# Fitting a nanobody to 7,8-dihydroneopterin aldolase

The surface we are looking at consists of two helical stretches and the loop between them. The helices are rich in glutamates, with small uncharged side chains among them, while the loop presents an arginine, a phenylalanine and a histidine. This patch belongs to 7,8-dihydroneopterin aldolase from Gammaproteobacteria, and our binder, a nanobody, covers it with its CDR2 and CDR3 loops. All structures and binding effects here are computed, and none is measured at the bench.

Here is the target: MDCVFIEGLEVEAIIGVLDWERTVEQRLLVDLDLGWDNRRPATSGALEDALDYAAVAGVARDCLREGRFHLLETAAEELASVLNERFGVTYRRIVLRKPGAVPGTKSVGVTIVRGGEA

And here is the starting nanobody: QVQLQESGGGLVQAGGSLRLSCAASERISSFLSMGWFRQAPGREREFLAQIYIRSGSTYYAESVKDRTTISRDNAKNTVYLEMNNLNADDTGIYFCAASSGYQIDDPEDVDYWGQGTQVTVSS

Co-folded model of the target and the binder:
Amino acid sequence: MDCVFIEGLEVEAIIGVLDWERTVEQRLLVDLDLGWDNRRPATSGALEDALDYAAVAGVARDCLREGRFHLLETAAEELASVLNERFGVTYRRIVLRKPGAVPGTKSVGVTIVRGGEA
Amino acid sequence: QVQLQESGGGLVQAGGSLRLSCAASERISSFLSMGWFRQAPGREREFLAQIYIRSGSTYYAESVKDRTTISRDNAKNTVYLEMNNLNADDTGIYFCAASSGYQIDDPEDVDYWGQGTQVTVSS
Repeated sequence: MDCVFIEGLEVEAIIGVLDWERTVEQRLLVDLDLGWDNRRPATSGALEDALDYAAVAGVARDCLREGRFHLLETAAEELASVLNERFGVTYRRIVLRKPGAVPGTKSVGVTIVRGGEA
Repeated sequence: QVQLQESGGGLVQAGGSLRLSCAASERISSFLSMGWFRQAPGREREFLAQIYIRSGSTYYAESVKDRTTISRDNAKNTVYLEMNNLNADDTGIYFCAASSGYQIDDPEDVDYWGQGTQVTVSS
């Protein structure tokens, strides 16, 4: 399946259930793989046939920053929903990471896949 | 102008359950979040539950999460609150809340309030 991807999008956001987490922004890393027929823009040469990954990144950043979510699972699920609504993408693989949240790890996080098979 | 109409309040015996409805005057899909608060006499409004309208994900206040369910019916433009095992501390006015933002667990984030429905738990 053809995809457009974003790797390592950094977002400063309120995330988590602990008292300190509700008042301090934490850095999230976002990876997205979004189903898109890349043959269309390759054939047409038209920018409007391509998935606008800058717009995708902006929407993703706004969702996570504004969401102030308690769980990564909820944040990922809402992000999946908004990407489908705003861009019409069906296949979505979303990885949200909290770098350094657990001592001794590079990061911890969640992965979700919506809209079928990669 | 958005209107939220609560129903289902009234007198309930201790140990019983409540089932509240909140009907919106427009499609609830125009909001990002909806939820429920309550206000006991002499106290501030207390957040109870939130539902993210797009995804259906839910979030509950810790004090009530083990006995509370929020749900939605997009076709009826309605959000519901069910709460079990009621006690006297659950007495108060229950308010429906809606927002164009993602979080409504703080009253300041709420864009629209219902008029409230009284729930009284008998001792």

Numbering runs sequentially along each chain and follows no antibody scheme. Each design adds mutations to the best nanobody so far, which we call the template.

## 1. Tyr59→Gly and Tyr102→Thr

We begin with two binder tyrosines. Tyr59, in CDR2, rests on the target's His70, while Tyr102, in CDR3, lies against its Cys63, Glu66, Gly67, Phe69 and Glu78.

Predicted affinity falls sharply, and the nanobody cannot be placed reliably. Such small replacements probably leave too much surface uncovered, though we cannot divide the blame.

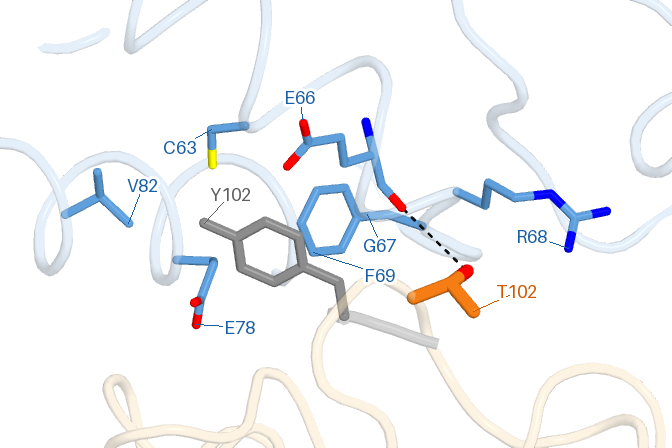
Binder Tyr102→Thr, with the old side chain gray, the new one orange, and target residues including Cys63, Phe69 and Glu78 blue. Dashes in these pictures mark polar contacts in a single prediction; some don't hold up in repeat predictions, and the text doesn't count them.

## 2. Tyr52→Arg and Asp105→Asn

The binder's Tyr52, in CDR2, sits against target Phe69 and Thr74. Its Asp105, in CDR3, only grazes target His70.

The pair is predicted to be severely damaging, and no dependable complex emerges. Arginine might seem suited to an acidic patch, but the partners here are uncharged and plausibly prefer a ring. The second mutation may also contribute.

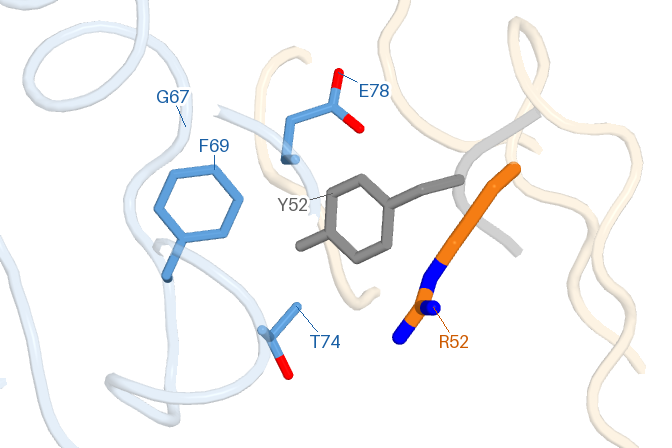
Binder Tyr52→Arg beside target Gly67, Phe69, Thr74 and Glu78.

## 3. Tyr59→Phe and Asp109→Ser

Binder Tyr59 leans on the target's His70, and Asp109, in CDR3, forms a salt bridge with the target's Arg68.

Predicted binding is essentially unchanged, so we keep the template. Phe59 still meets His70, Ser109 makes no lasting contact, and binder Tyr102 gains a hydrogen bond to target Glu78. Both the hydroxyl at 59 and the salt bridge look dispensable, unless gains and losses are cancelling.

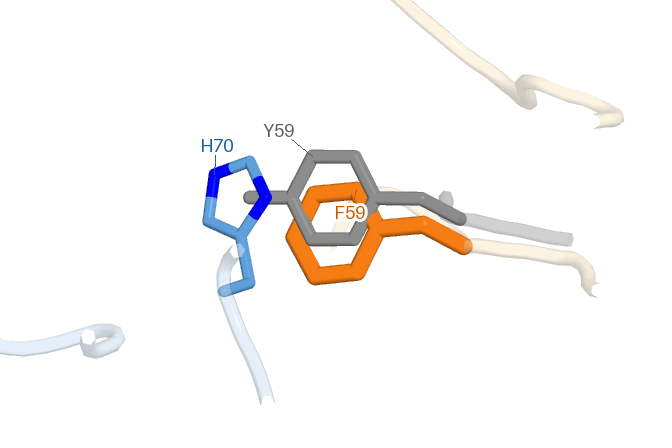
Binder Tyr59→Phe next to target His70.

## 4. Ser55→Asn and Tyr102→Trp

Ser55, in CDR2, nestles against target Glu77 and Glu78 and hydrogen-bonds to the latter. Binder Tyr102 spans the target from Cys63 to that same Glu78.

This design comes out far behind in the prediction, with no trustworthy binding geometry. Both side chains grow, so crowding at either site is a reasonable guess.

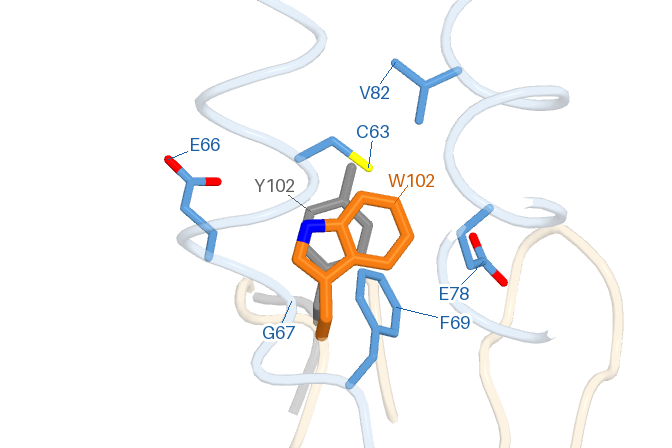
Binder Tyr102→Trp among target residues including Cys63, Glu78 and Val82.

## 5. Tyr59→His and Ile104→Leu

Again we change the binder ring that touches target His70. Ile104, in CDR3, has no regular partner on the target.

Predicted affinity rises, and both mutations enter the template. His59 stays against His70 and adds a hydrogen bond to it, while Leu104 remains out of steady contact. Binder Tyr102 gains a hydrogen bond to target Glu78 but leaves Phe69, and binder Asp109 loses its salt bridge. Histidine, a compact ring that can donate or accept a hydrogen bond, seems the likelier cause, although the mutations arrive together.

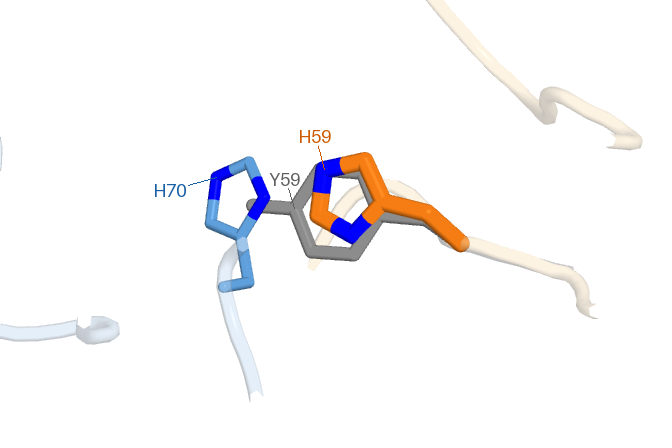
Binder Tyr59→His alongside target His70.

## 6. Ser55→Arg and Tyr102→Phe

In this template, binder Ser55 holds target Glu78 through side-chain and backbone hydrogen bonds. Binder Tyr102 bonds to Glu78 too, and covers target Cys63, Glu66 and Gly67.

Predicted binding is greatly reduced, and the nanobody's position becomes uncertain. Phenylalanine lacks the bonding hydroxyl, and arginine may be too long for the serine's place despite its attractive charge. Either could be responsible.

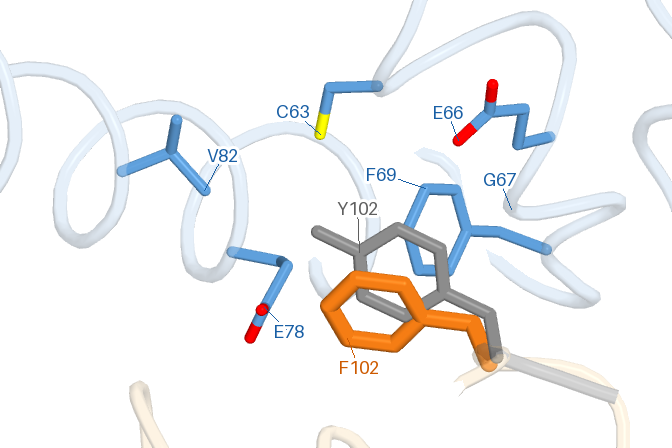
Binder Tyr102→Phe, overlaid on the template's pose, near target Cys63, Gly67 and Glu78.

## 7. Arg54→Tyr and Gln103→Tyr

Arg54, in CDR2, forms salt bridges with target Glu78 and Glu85 and lies along Ser81 and Val82. Gln103, in CDR3, touches target Arg68 and hydrogen-bonds to the backbone of Glu66 and Gly67.

Predicted affinity is much lower, with no convincing complex to inspect. Losing a positive charge between glutamates is an obvious suspect, but a bulky ring at 103 may also fit poorly.

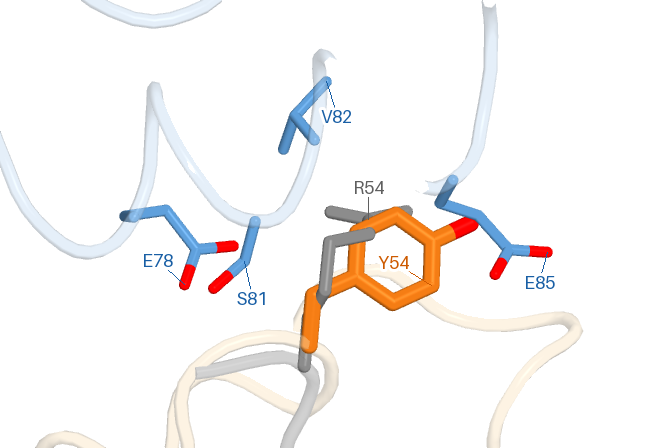
Binder Arg54→Tyr facing target Glu78, Ser81, Val82 and Glu85.

## 8. Tyr52→Thr and Tyr102→Ala

Binder Tyr52 covers target Phe69 and Thr74, while binder Tyr102 covers the neighboring surface around Gly67 and Glu78.

These mutations are predicted to be highly damaging, and the model settles on no clear arrangement. Presumably the short side chains cannot reach across the area that the rings fill.

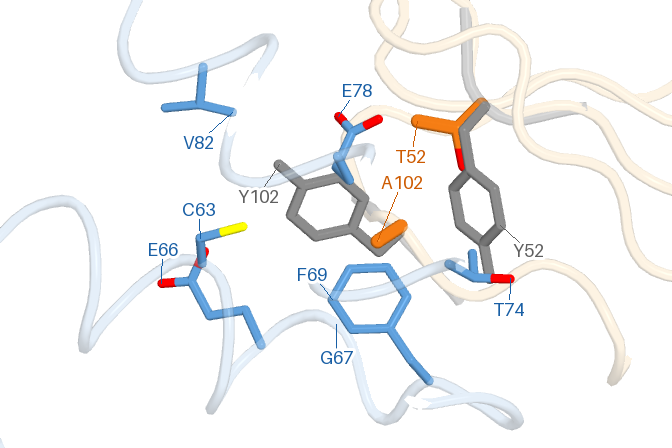
Binder Tyr102→Ala and Tyr52→Thr, superimposed on the template's pose, with target Cys63, Phe69, Thr74 and Glu78.

## 9. Arg54→Thr and Tyr102→His

Both original binder residues engage target Glu78, Arg54 through a salt bridge and Tyr102 through a hydrogen bond. Arg54 also pairs with target Glu85.

Predicted affinity falls steeply, leaving no reliable contacts to read. Threonine has neither arginine's charge nor its reach, and histidine is shorter than tyrosine, so the hold on Glu78 may loosen at both positions.

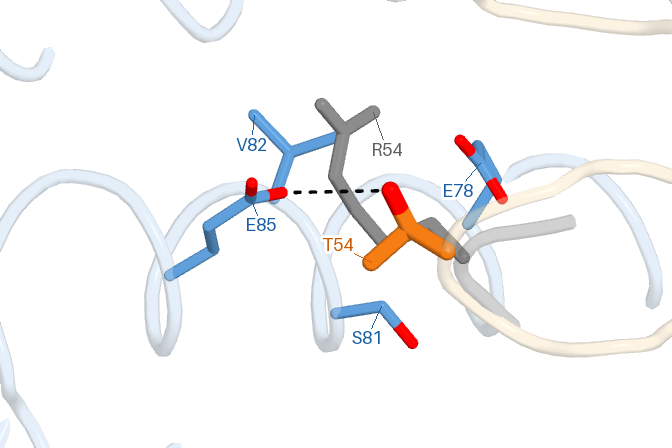
Binder Arg54→Thr opposite target Glu78, Ser81, Val82 and Glu85.

## 10. Ser55→Asn and Ser57→Asn

Now consider two CDR2 serines. Ser55 bonds to target Glu78, whereas Ser57 just brushes target Thr74 and Glu77.

In the prediction this design lands far behind the template and lacks a credible docked position. Asparagine can hydrogen-bond, so size or geometry may be the trouble. Design 4 shares Ser55→Asn, which casts suspicion on that mutation without isolating it.

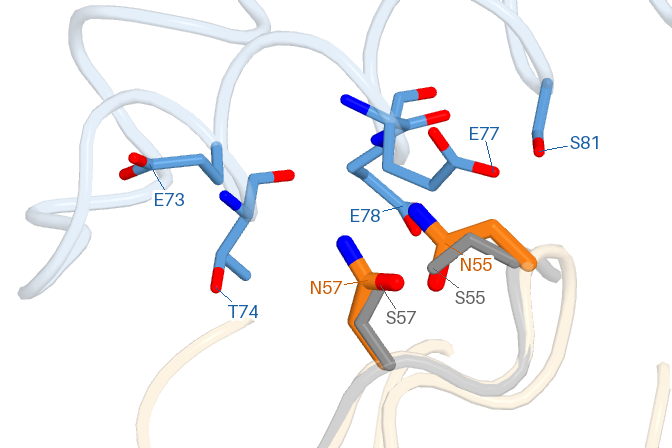
Binder Ser55→Asn and Ser57→Asn, placed on the template's pose, near target Thr74, Glu77 and Glu78.

## 11. His59→Tyr and Asp105→Thr

Binder His59 rests on target His70 and hydrogen-bonds to it. Binder Asp105 has only glancing contact with target Arg22 and His70.

Predicted binding is reduced. Tyr59 keeps the packing but loses the bond, and Thr105 skims His70. Elsewhere, hydrogen bonds vanish between binder Tyr102 and target Glu78, and between binder Gln103 and the backbone of target Gly67. This supports a preference for histidine at 59, although Thr105 may share the blame.

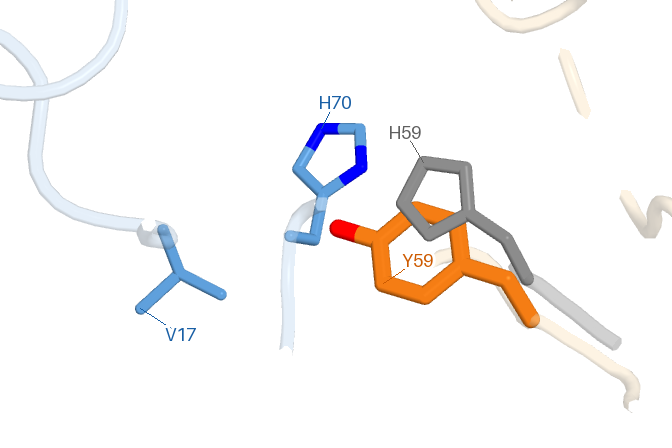
Binder His59→Tyr with target Val17 and His70.

## 12. Gln103→Val and Asp109→Glu

Binder Gln103 bonds to the target backbone at Glu66 and Gly67 and lies against Arg68. Binder Asp109 has no persistent contact in this template.

Predicted binding is improved, and we carry both mutations forward. Val103 keeps the contact with Arg68 without the backbone bonds, Glu109 finds no steady partner, and binder His59 loses its hydrogen bond to target His70. The contacts do not explain the gain. Perhaps a compact valine gives up less flexibility on binding, and any advantage of His59 may involve more than its hydrogen bond.

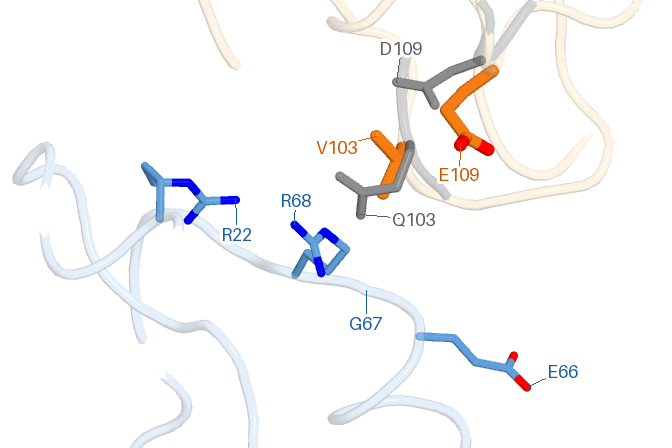
Binder Gln103→Val and Asp109→Glu with target Arg22, Glu66, Gly67 and Arg68.

## 13. Ser55→Tyr and Ser57→His

Back in CDR2, Ser55 is tucked against target Glu77 and Glu78, and Ser57 sits at the fringe of Thr74 and Glu77.

Predicted affinity is far lower, and no well-defined complex results. Rings probably need more room than this loop has beside the target helix.

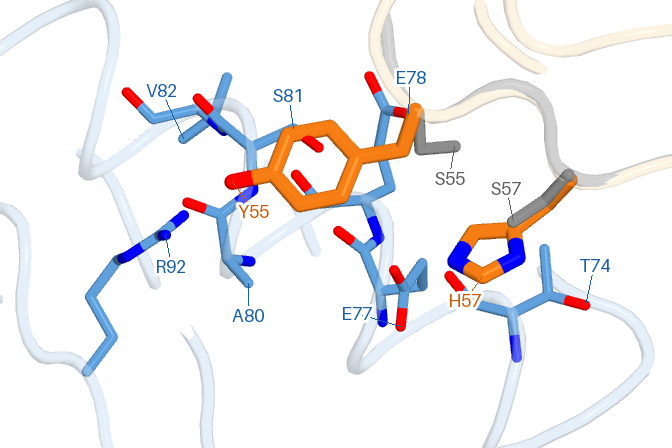
Binder Ser55→Tyr and Ser57→His, overlaid on the template's pose, around target Thr74, Glu77, Glu78 and Ser81.

## 14. Arg54→His and Ser55→Arg

Binder Arg54 bridges target Glu78 and Glu85, and its neighbor Ser55 hydrogen-bonds to Glu78. In effect, these mutations move the arginine along by one position.

The change is predicted to be very damaging, with the binding mode unresolved. A nearby positive charge apparently is not enough. Histidine is short and mostly neutral, and Arg55 may crowd the helix.

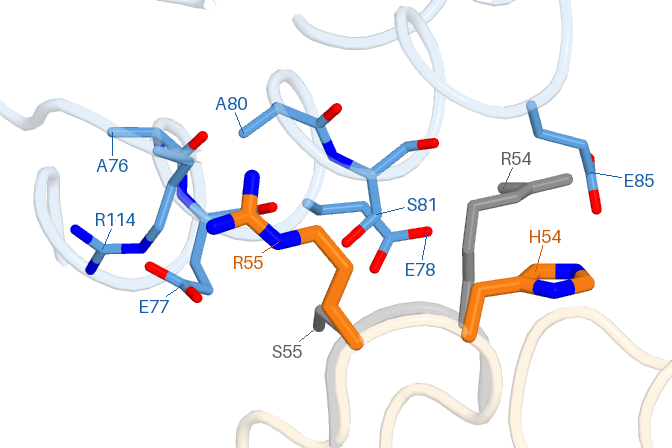
Binder Ser55→Arg and Arg54→His, set on the template's pose, by target Glu77, Glu78, Ser81 and Glu85.

## 15. Ser55→Met and Val103→Tyr

Binder Ser55 supplies hydrogen bonding to target Glu78, while binder Val103 rests against target Arg68.

Predicted binding is strongly reduced, and we get no dependable placement. Methionine is larger than serine and has no hydroxyl, which fits the idea of a tight, polar site. Tyr103, also present in design 7, may carry its own penalty.

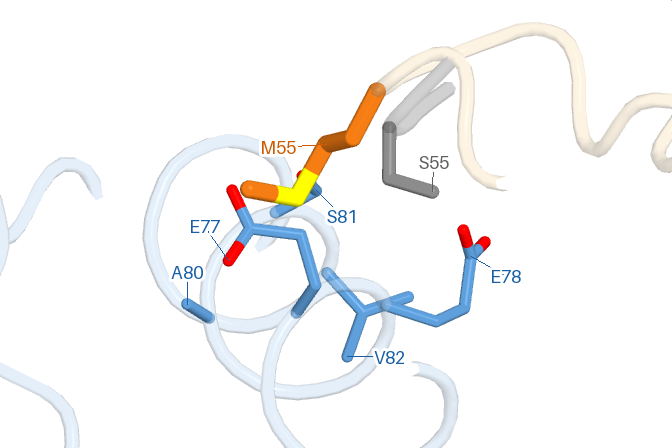
Binder Ser55→Met, superimposed on the template's pose, beside target Glu77, Glu78 and Ser81.

## 16. Ser57→Ala and Ser100→Arg

Binder Ser57 lightly contacts target Thr74 and Glu77. Ser100, in CDR3, has no consistent contact with the target.

This design comes out ahead in the prediction and becomes the template. Ala57 only grazes Thr74, and Arg100 has no lasting partner, so direct contacts offer little explanation. Long-range attraction to the acidic surface is one possibility, and a subtle change in loop shape is another.

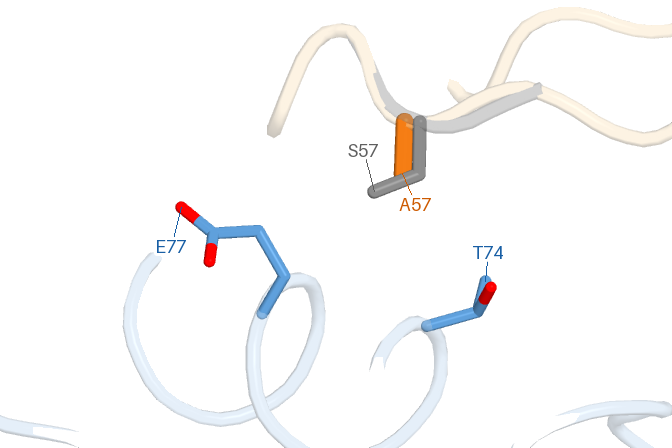
Binder Ser57→Ala near target Thr74 and Glu77.

## 17. His59→Tyr and Val103→Gly

Both binder residues lie on the target's loop, His59 against His70 and Val103 against Arg68.

Predicted affinity falls a long way, and the template stands. Tyr59 touches target Val17 and His70, while Gly103 trades the Arg68 contact for a backbone-to-backbone hydrogen bond with target Glu66. Binder Tyr52 gains contact with target Gly67 and Glu78, including a bond to the Gly67 backbone. Meanwhile, binder Tyr102 loses target Cys63 and Gly67 and its bond to Glu78. Glycine may let CDR3 shift and unseat Tyr102, though Tyr59 could contribute. The new contacts apparently do not compensate.

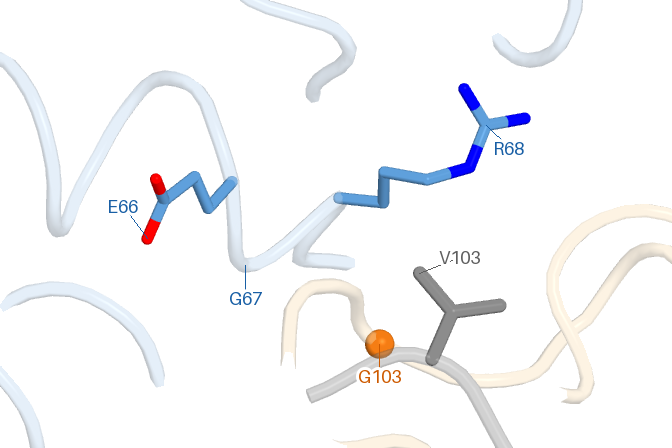
Binder Val103→Gly beside target Glu66, Gly67 and Arg68.

## What this surface asks of a binder

Design 16 is the best overall, with much higher predicted affinity than the start and a confidently modelled interface. It carries Ser57→Ala, Tyr59→His, Ser100→Arg, Gln103→Val, Ile104→Leu and Asp109→Glu.

Here is its sequence: QVQLQESGGGLVQAGGSLRLSCAASERISSFLSMGWFRQAPGREREFLAQIYIRSGATHYAESVKDRTTISRDNAKNTVYLEMNNLNADDTGIYFCAASRGYVLDDPEEVDYWGQGTQVTVSS

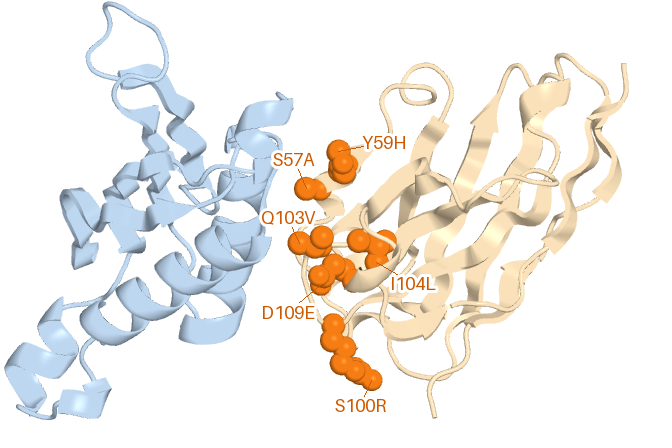
The whole final complex, with the target pale blue, the binder pale orange, and side chains that differ from the start as orange spheres.

The predictions favor keeping a core built around the target's Glu78. On the binder, that means a long, positive Arg54 reaching target Glu78 and Glu85, a small Ser55 hydrogen-bonding to Glu78, and Tyr102 bonding to Glu78 while covering target Cys63, Glu66 and Gly67. Binder Tyr52 adds an aromatic face against target Phe69 and Thr74. Every design that alters this core comes out far behind, though always with two mutations at once, so each individual preference is an inference.

Around the core, the predictions favor histidine at binder position 59 against target His70, a compact valine at 103 against target Arg68, and a small residue at 57. Binder Arg100, Leu104 and Glu109 accompany the gains without steady contacts, so their roles remain open. The predictions argue against bulk at 55, against moving the charge from 54, against replacing either core tyrosine, and against glycine or tyrosine at 103. They favor modest changes at the rim with the center left intact.